The target is a DUF1684 domain-containing protein from Bacteroidota.

Target sequence: MLLFLFVLGVLSGSAQKIDARGYMDSIKAFRADYIQTHELLTSAEQKALLRFYPLDPKYRVVAHFEKFTDSPWFPMATSGKTPQIQRKYGRLTFSMHDTVVHLTIYQSQALMQKAATHDYLFIPFTDATSGIDSYGGGRYIDCAVNDIRSGIMVLDFNKAYNPYCAYATGYNCPIPPRENDLSVAIQAGEKNYGKLH

Starting nanobody, numbered sequentially along the chain like the target: QVQLQESGGGLVQAGGSLRLSCAASAAIGSRSYMGWYRQAPGKERAAAAAASSGGETYAADSVKGRFTISRDNAKNTVYLQMNSLKPEDTAVYYCAALRRSVDASDYWGQGTQVTVSS

Predicted starting complex, target first:
């Protein structure tokens, strides 16, 4: 009894520390690159107004993936006059705070037709923070076909980012479909930009 | 707005080599890739070589083993080393920065002519 508890405690703690440090270094590098290379917000003053939730490993989840068959191409609504042609690629199912939730993954027709981006997949979403702590127009996560392995995908909300429309007018930003409005609060990724536009 | 400037084109004999450069006016992040497209006379613009955000490279079948793409992130520059050039490689070569995202516009250079004489 006591030996099993000691052994389990030591192994669990050591594994978590190693994985957490490696993951934290990786996700810190991702965020640093996002800030440094932001193509719209290029000045140090503008970049200083980018806001983020603290990096939190619990918002990196394992999702079950179910691919859709025979999904039609459709015009996804955008903030501008021109819709973007997308299709439903599949559905992610995962647990957040002991609540089972779903997100649809979309595939962009325009990006699929390019050799270098043919594997691009798109997850627009809103959640309970949208319009409060995070951009009211929702947030995006980018992923790729090869992120799906054996019906499983790692979904990391620490990588969620604002559309350009959160910073400026004149962009044609996809509006997250209602089916991707999560009932839970996703307190990870990018927050409201620190200057009203 | 990011601007792309190509250089290094010109006239070269078949079997020869050229190195194209593309300098970006600002950093191109890991969420974007940089690549080279070419448009031969009477043909549509087609991908020649590209580097993904993860550092993986792509080359069209017609140039595999002959063209190599590389990046210098400190200089915001991507290079296309073209070896064993053939007359069918004659084209205008365009540098592009393509974003792996739905909300960004692609950036294109003005192009540089490569002519391979037989």
């Amino acid at each position: 009894m006591l030996l099993f508890l000691f052994v389990l405690g030591v192994l669990s703690g050591s594994a978590q520390k190693i994985d957490a440090r490696g993951y934290m270094d990786s996700i810190k590098a991702f965020r640093a690159d996002y800030i440094q290379t932001h193509e719209l917000l290029t000045s140090a003053e503008q970049k200083a107004l980018l806001r983020f939730y603290p990096l939190d490993p619990k918002y990196r989840v394992v999702a079950h993936f179910e691919k859709f068959t025979d999904s039609p191409w459709f015009p996804m609504a955008t903030s501008g006059k021109t819709p973007q042609i997308q299709r439903k690629y599949g559905r992610l199912t995962f647990s957040m705070h002991d609540t089972v939730v779903h997100l649809t993954i979309y595939q962009s027709q325009a990006l699929m037709q390019k050799a270098a981006t043919h594997d691009y997949l798109f997850i627009p979403f809103t959640d309970a923070t949208s319009g409060i702590d995070s951009y009211g127009g929702g947030r995006y996560i980018d992923c790729a076909v090869n992120d799906i392995r054996s019906g499983i995908m790692v979904l990391d909300f620490n990588k969620a980012y604002n559309p350009y429309c959160a910073y400026a007018t004149g962009y044609n930003c996809p509006i997250p479909p209602r089916e991707n409005d999560l009932s839970v609060a996703i307190q990870a990724g990018e927050k409201n930009y620190g200057k009203l536009h | 707005q990011v601007q792309l400037q190509e250089s290094g084109g010109g006239l070269v004999q078949a079997g020869g080599s050229l190195r194209l450069s593309c300098a970006a006016s600002a950093a191109i992040g890991s969420r974007s890739y940089m690549g080279w497209y070419r448009q031969a006379p009477g043909k549509e613009r087609a991908a020649a070589a590209a580097a993904s955000s993860g550092g993986e490279t792509y080359a069209a079948d017609s140039v595999k083993g002959r063209f190599t793409i590389s990046r210098d992130n400190a200089k915001n520059t991507v290079y296309l080393q073209m070896n064993s050039l053939k007359p069918e490689d004659t084209a205008v070569y365009y540098c592009a920065a393509l974003r792996r995202s739905v909300d960004a516009s692609d950036y294109w250079g003005q192009g540089t002519q490569v002519t391979v004489s037989s």

All structures and outcomes here come from computational prediction, not from measurement.

Trial 1 makes S30I in the binder's CDR1 and V102P in CDR3. S30 hydrogen bonds to target D33, while V102 lies against target Y120, F122, Y140 and P174 and bonds through its backbone to Q84. Judged against the parent sequence (the best design so far), the pair confers diminished predicted binding. No reliable pose emerges. Isoleucine lacks serine's hydroxyl and proline has no backbone NH, so either could cost a hydrogen bond.

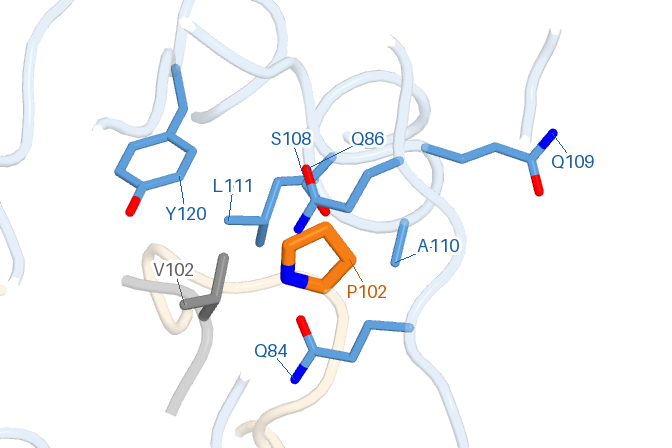
V102P overlaid on the parent's pose near target Q84 and Y120, with the old side chain gray, the new one orange and target residues blue. Dashes in these pictures mark polar contacts in a single prediction; the text counts only contacts that most of the models share.

Trial 2 makes L98E and R99K in CDR3. L98 has no stable contact, and R99 forms a salt bridge with target E39 and a hydrogen bond to Y164. Computationally, the variant binds favorably compared with the parent and replaces it. E98 rests against target A116 and K99 keeps the salt bridge, although binder A27 and A104 loosen their contacts. An acid may suit the nearby target K114, but neither substitution is tested alone.

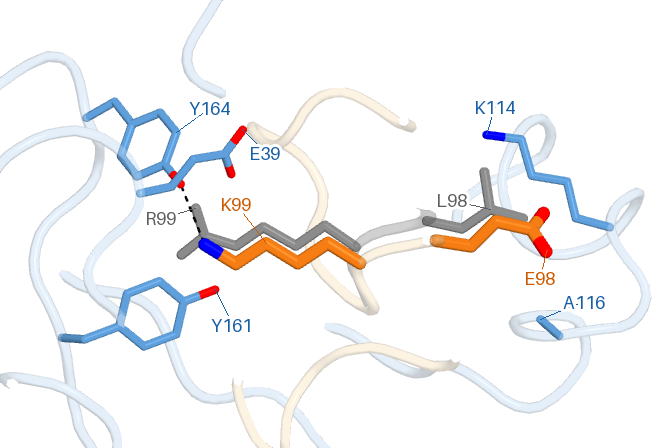
L98E and R99K with target E39, K114 and A116.

Trial 3 makes R31Y in CDR1 and S105R in CDR3. R31 lies against target Y34 and pairs with D142, while S105 grazes target E39. In this binder, the substitutions sharply reduce predicted binding, and the complex cannot be modelled with confidence. Tyrosine cannot supply the charge that D142 complements, and arginine at 105 may crowd the loop.

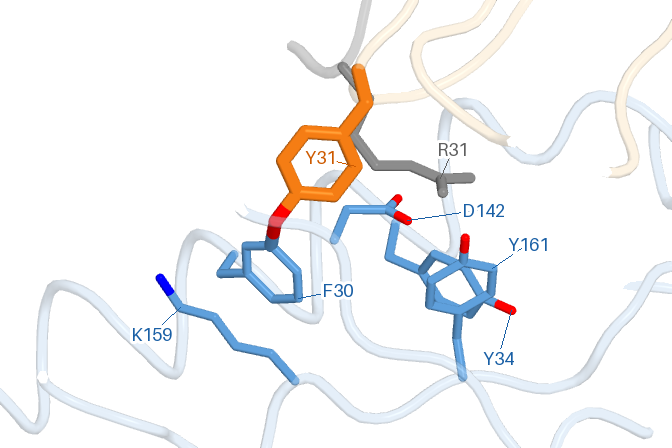
R31Y with target Y34 and D142.

Trial 4 makes A27D in CDR1 and D103N in CDR3. A27 just reaches target T37, and D103 sits against target Y164, hydrogen bonding to its backbone. Of the two designs, the variant is predicted to bind more weakly. N103 keeps that bond and also reaches target N162 and P163, but D27 approaches the like-charged target D33. Binder R31 loses Y34, K99 its salt bridge and V102 its bond to Q84. Repulsion may contribute by shifting the binder.

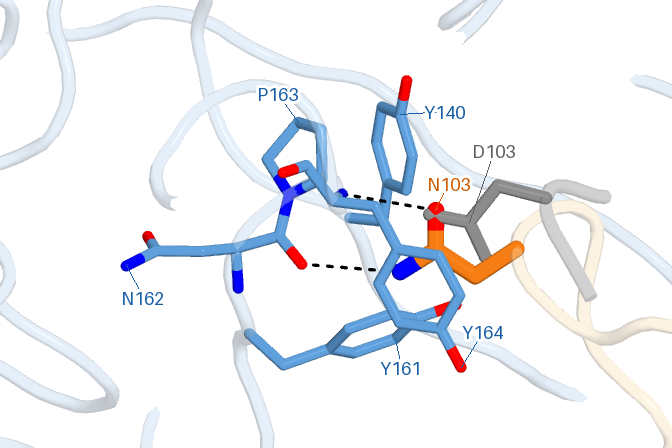
D103N with target N162, P163 and Y164.

Trial 5 makes E98Y and S105A. E98 rests on target A116, and S105 brushes target E39. The variant is expected to associate less readily than the parent. Y98 spreads across target K114, A116 and T117, while A105 remains marginal. Other binder side chains gain packing, but R100 loses its hydrogen bond to the target A116 backbone, S101 its bond to Y161, and R31 its contact with Y34. The added packing apparently fails to make up for these losses.

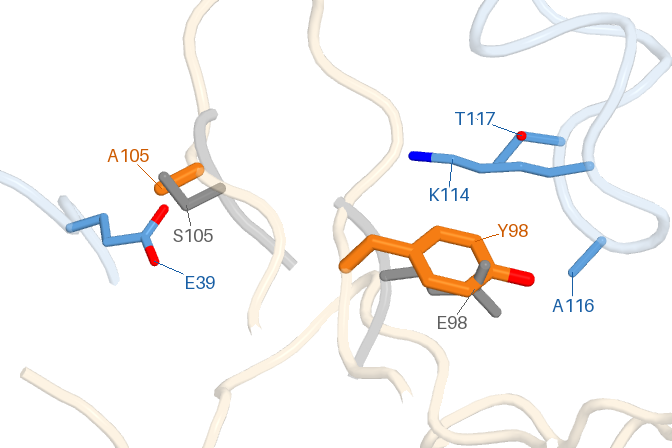
E98Y and S105A with target E39, K114, A116 and T117.

Trial 6 makes G29R in CDR1 and R100H in CDR3. G29 skims target D33 and T37, while R100 bonds to the target A116 backbone, touches T117 and forms a salt bridge with D119. By prediction, the pair is a major setback, with no dependable pose. Histidine is shorter and mostly neutral, so it probably cannot reproduce arginine's interactions. Replacing glycine may also strain CDR1.

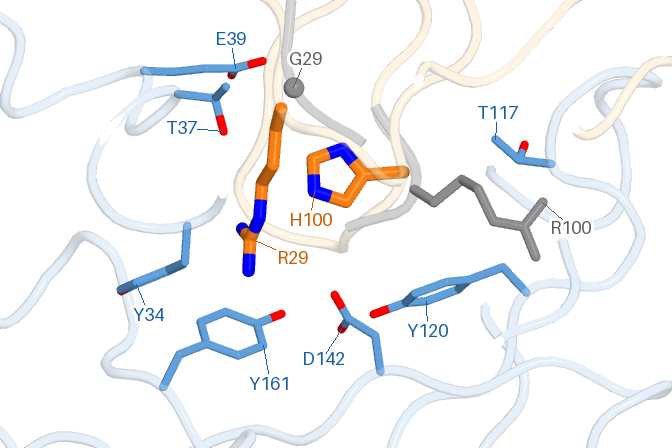
G29R and R100H with target T37, T117 and Y120.

Trial 7 makes G29P and E98V, where the parent lightly touches target D33 and T37 and rests on A116, respectively. Judged against the parent sequence, these confer greatly diminished predicted binding. The binder's placement is uncertain, so no contacts explain the result. Proline could restrict a backbone that needs glycine's freedom, and valine removes a charge near target K114.

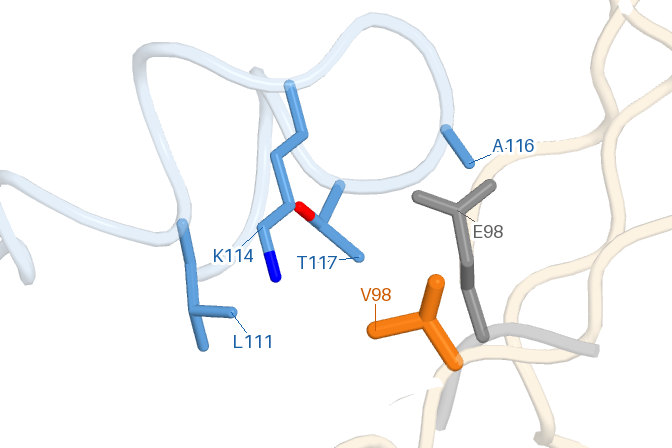
E98V with target K114, A116 and T117.

Trial 8 makes Y58R in CDR2 and E98H. The old residues lie against target A115 and A116, respectively. Computationally, this binder compares very unfavorably with the parent and finds no convincing pose. Adding a positive charge while removing a negative one may be a poor match for the target loop carrying K114.

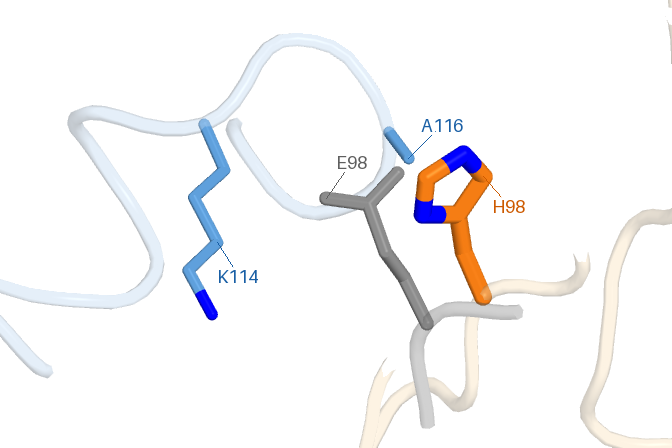
E98H with target K114 and A116.

Trial 9 makes Y58A and D103I. Y58 covers target A115, and D103 bonds to the target Y164 backbone. In this binder, the pair strongly reduces predicted binding and leaves the pose unresolved. Alanine gives up the ring's surface and isoleucine has no side-chain hydrogen bonding group, so either could be responsible.

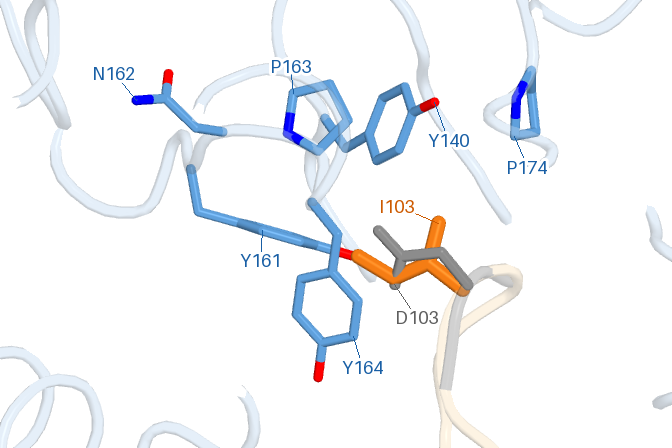
D103I with target Y140, P163 and Y164.

Trial 10 makes Y58L and E98F, again changing the residues against target A115 and A116. Set beside the parent, the variant is predicted to bind more weakly. L58 moves to A116, and F98 meets K114 and A116. Binder R100 gains target Y120, but K99 trades its E39 salt bridge for a hydrogen bond to the target T37 backbone. As in trial 5, a ring at 98 accompanies a lost polar interaction elsewhere, suggesting that it displaces CDR3.

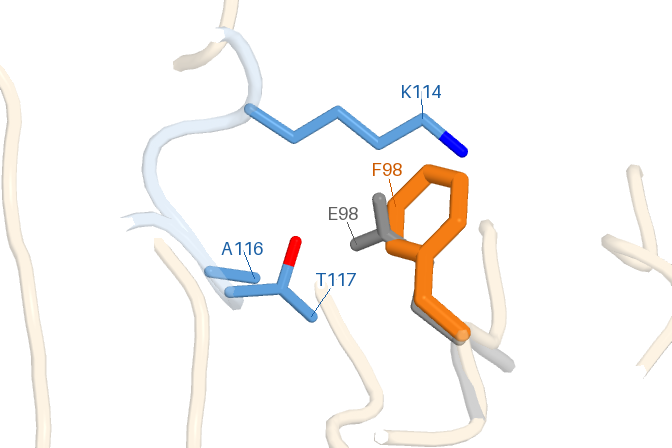
E98F with target K114, A116 and T117.

Trial 11 makes G29R and D103P. G29 sits at the fringe of target D33 and T37, and D103 holds target Y164. The variant is expected to associate far less readily than the parent, and no trustworthy pose results. Proline removes the carboxylate and constrains CDR3, but G29R also appears in trial 6 and could account for both outcomes.

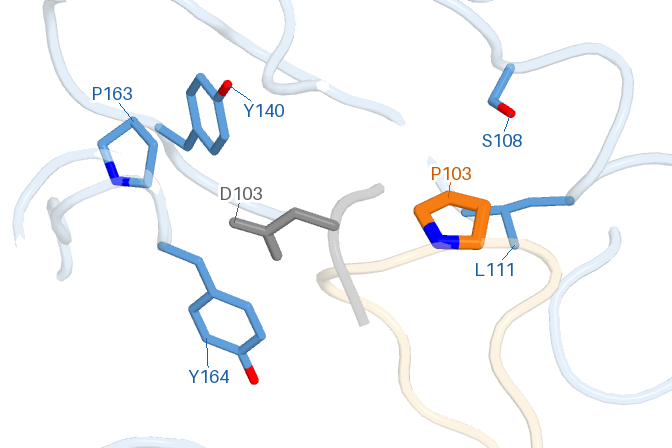
D103P overlaid on the parent's pose near target Y140, P163 and Y164.

Trial 12 makes Y33D in CDR1 and D103N. Binder Y33 leans on target A116, and D103 on target Y164. The pair is likely a setback for predicted binding. The new aspartate still touches A116, as binder A50 now does, and N103 contacts target Y140, N162, P163 and Y164. Yet K99 loses its salt bridge to E39, as in trial 4. D103N may therefore unsettle that bridge, although the loss of the Y33 ring could also matter.

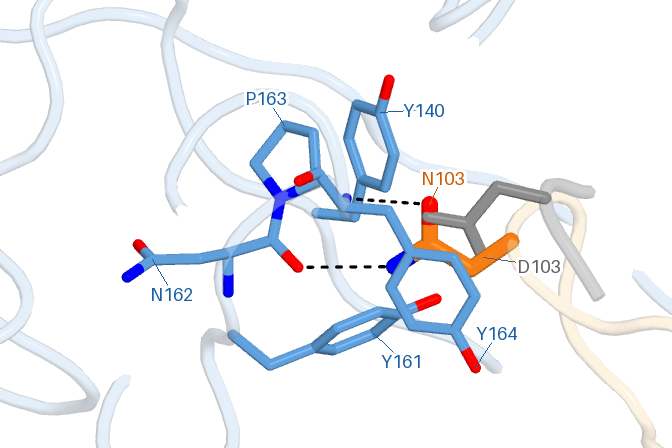
D103N with target Y140, N162, P163 and Y164.

Trial 13 makes R100K and A104M in CDR3. R100 engages target A116, T117 and D119, while A104 has only glancing contact with target E39 and Y164. Judged against the parent sequence, the pair confers diminished predicted binding, without a reliable pose. Lysine keeps the charge but, like histidine, may be unable to span both the A116 backbone and D119. Methionine could also be too bulky.

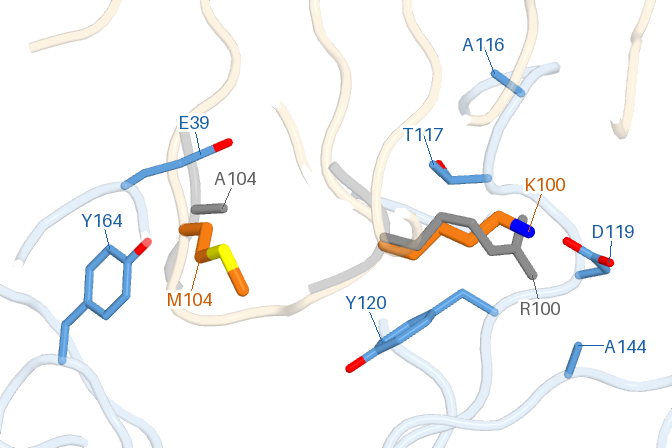
R100K and A104M with target E39, A116, D119 and Y164.

Trial 14 makes D103G and D106N in CDR3. D103 bonds to the target Y164 backbone, and D106 forms a salt bridge with target K114. Computationally, the variant binds much less favorably than the parent, and its pose is uncertain. Both carboxylates are gone, which plausibly weakens the hold on separate parts of the target.

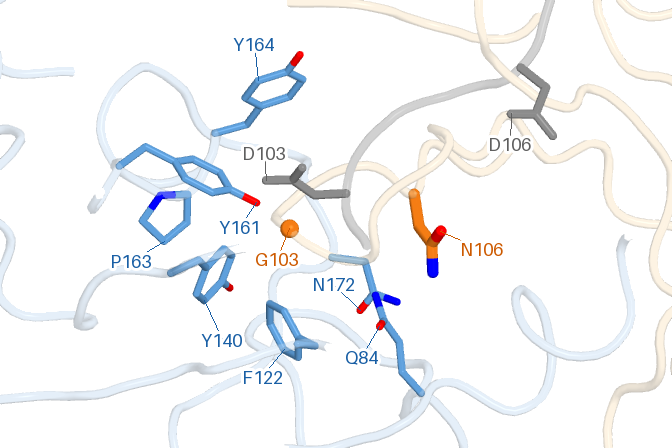
D103G and D106N with target Y140, Y161 and Y164.

Trial 15 makes S32Y in CDR1 and D103E. S32 has no lasting contact in the current parent, and D103 sits on target Y164. In this binder, the pair greatly boosts predicted binding, and the variant becomes the parent. Y32 both lies against target E39 and hydrogen bonds to it, while binder Y107 leaves that residue. E103 keeps the Y164 backbone bond and extends to Y140 and P163, and E98 gains contact and a salt bridge with target K114. N103 reached similar neighbors, so retaining the charge with a longer side chain may matter, though Y32 could equally drive the gain.

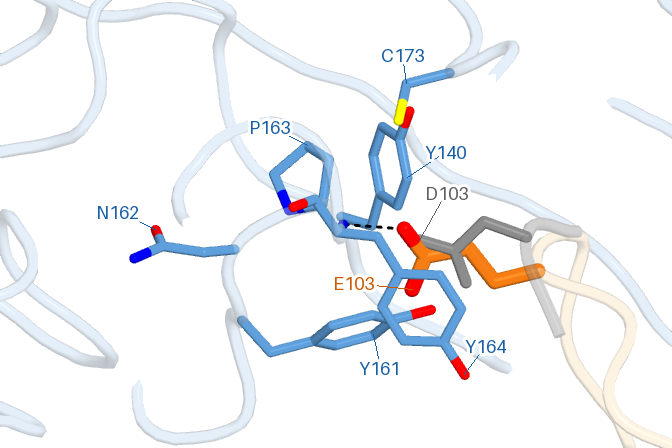
D103E with target Y140, P163 and Y164.

Trial 16 makes S52G in CDR2 and S105F. S52 has no stable contact, and S105 only brushes target E39 and Y164. The variant is predicted to bind more tightly than the parent and is carried forward. G52 stays clear of the target, whereas F105 settles against E39 and Y164. Binder E98 loses its packing on K114 but keeps the salt bridge. The ring probably covers surface that serine and alanine cannot and that arginine may suit poorly, although an indirect effect of G52 remains possible.

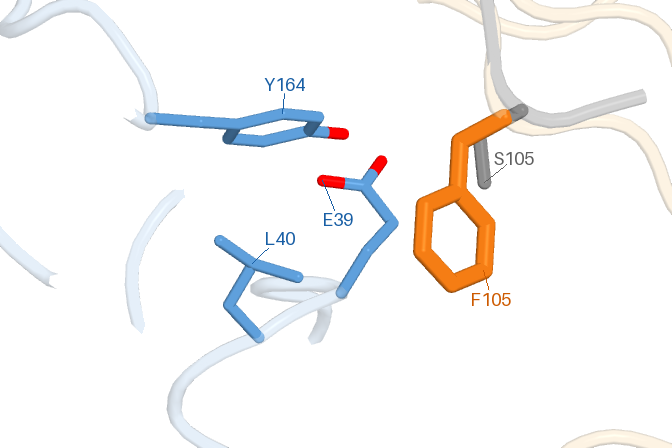
S105F with target E39, L40 and Y164.

The best design overall comes from trial 16 and carries S32Y, S52G, L98E, R99K, D103E and S105F. It is predicted to bind far better than the starting nanobody, with a confidently modelled interface.

Final sequence: QVQLQESGGGLVQAGGSLRLSCAASAAIGSRYYMGWYRQAPGKERAAAAAAGSGGETYAADSVKGRFTISRDNAKNTVYLQMNSLKPEDTAVYYCAAEKRSVEAFDYWGQGTQVTVSS

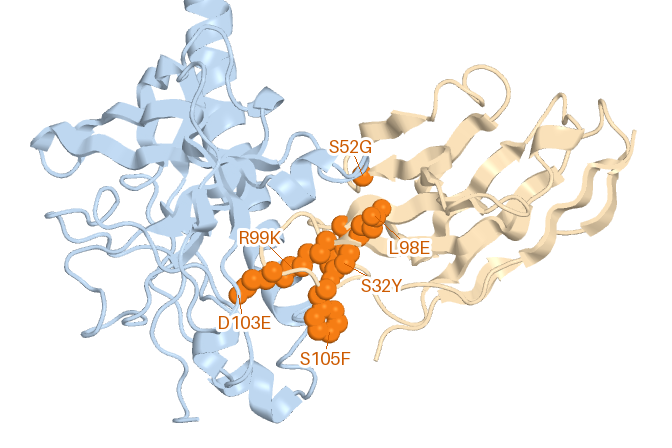
The final complex, with the target pale blue, the binder pale orange and side chains that differ from the start as orange spheres.

Against this target, the predictions favor a CDR3 that combines a hydrophobic center with well-placed charges. Binder V102 lies among target Y120, F122, Y140 and P174 with its backbone free to hydrogen bond. Around it, the favored residues are lysine at 99 for target E39, arginine at 100 for D119 and the A116 backbone, acids at 98 and 106 for K114, and glutamate at 103 for the Y164 backbone. S101 adds a hydrogen bond to target Y161.

Aromatic rings are favored at 32 and 105 beside target E39, and at 33 and 58 against the A115–A116 loop. Binder S30 and R31 hold the target helix at D33 and Y34. The predictions disfavor replacing G29, placing an acid at 27 near target D33, putting proline at 102 or 103, and giving up the charge at 98 or 103. Added packing does not appear to pay when it costs a salt bridge or backbone hydrogen bond. Because all substitutions come in pairs, these preferences for individual positions remain inferences.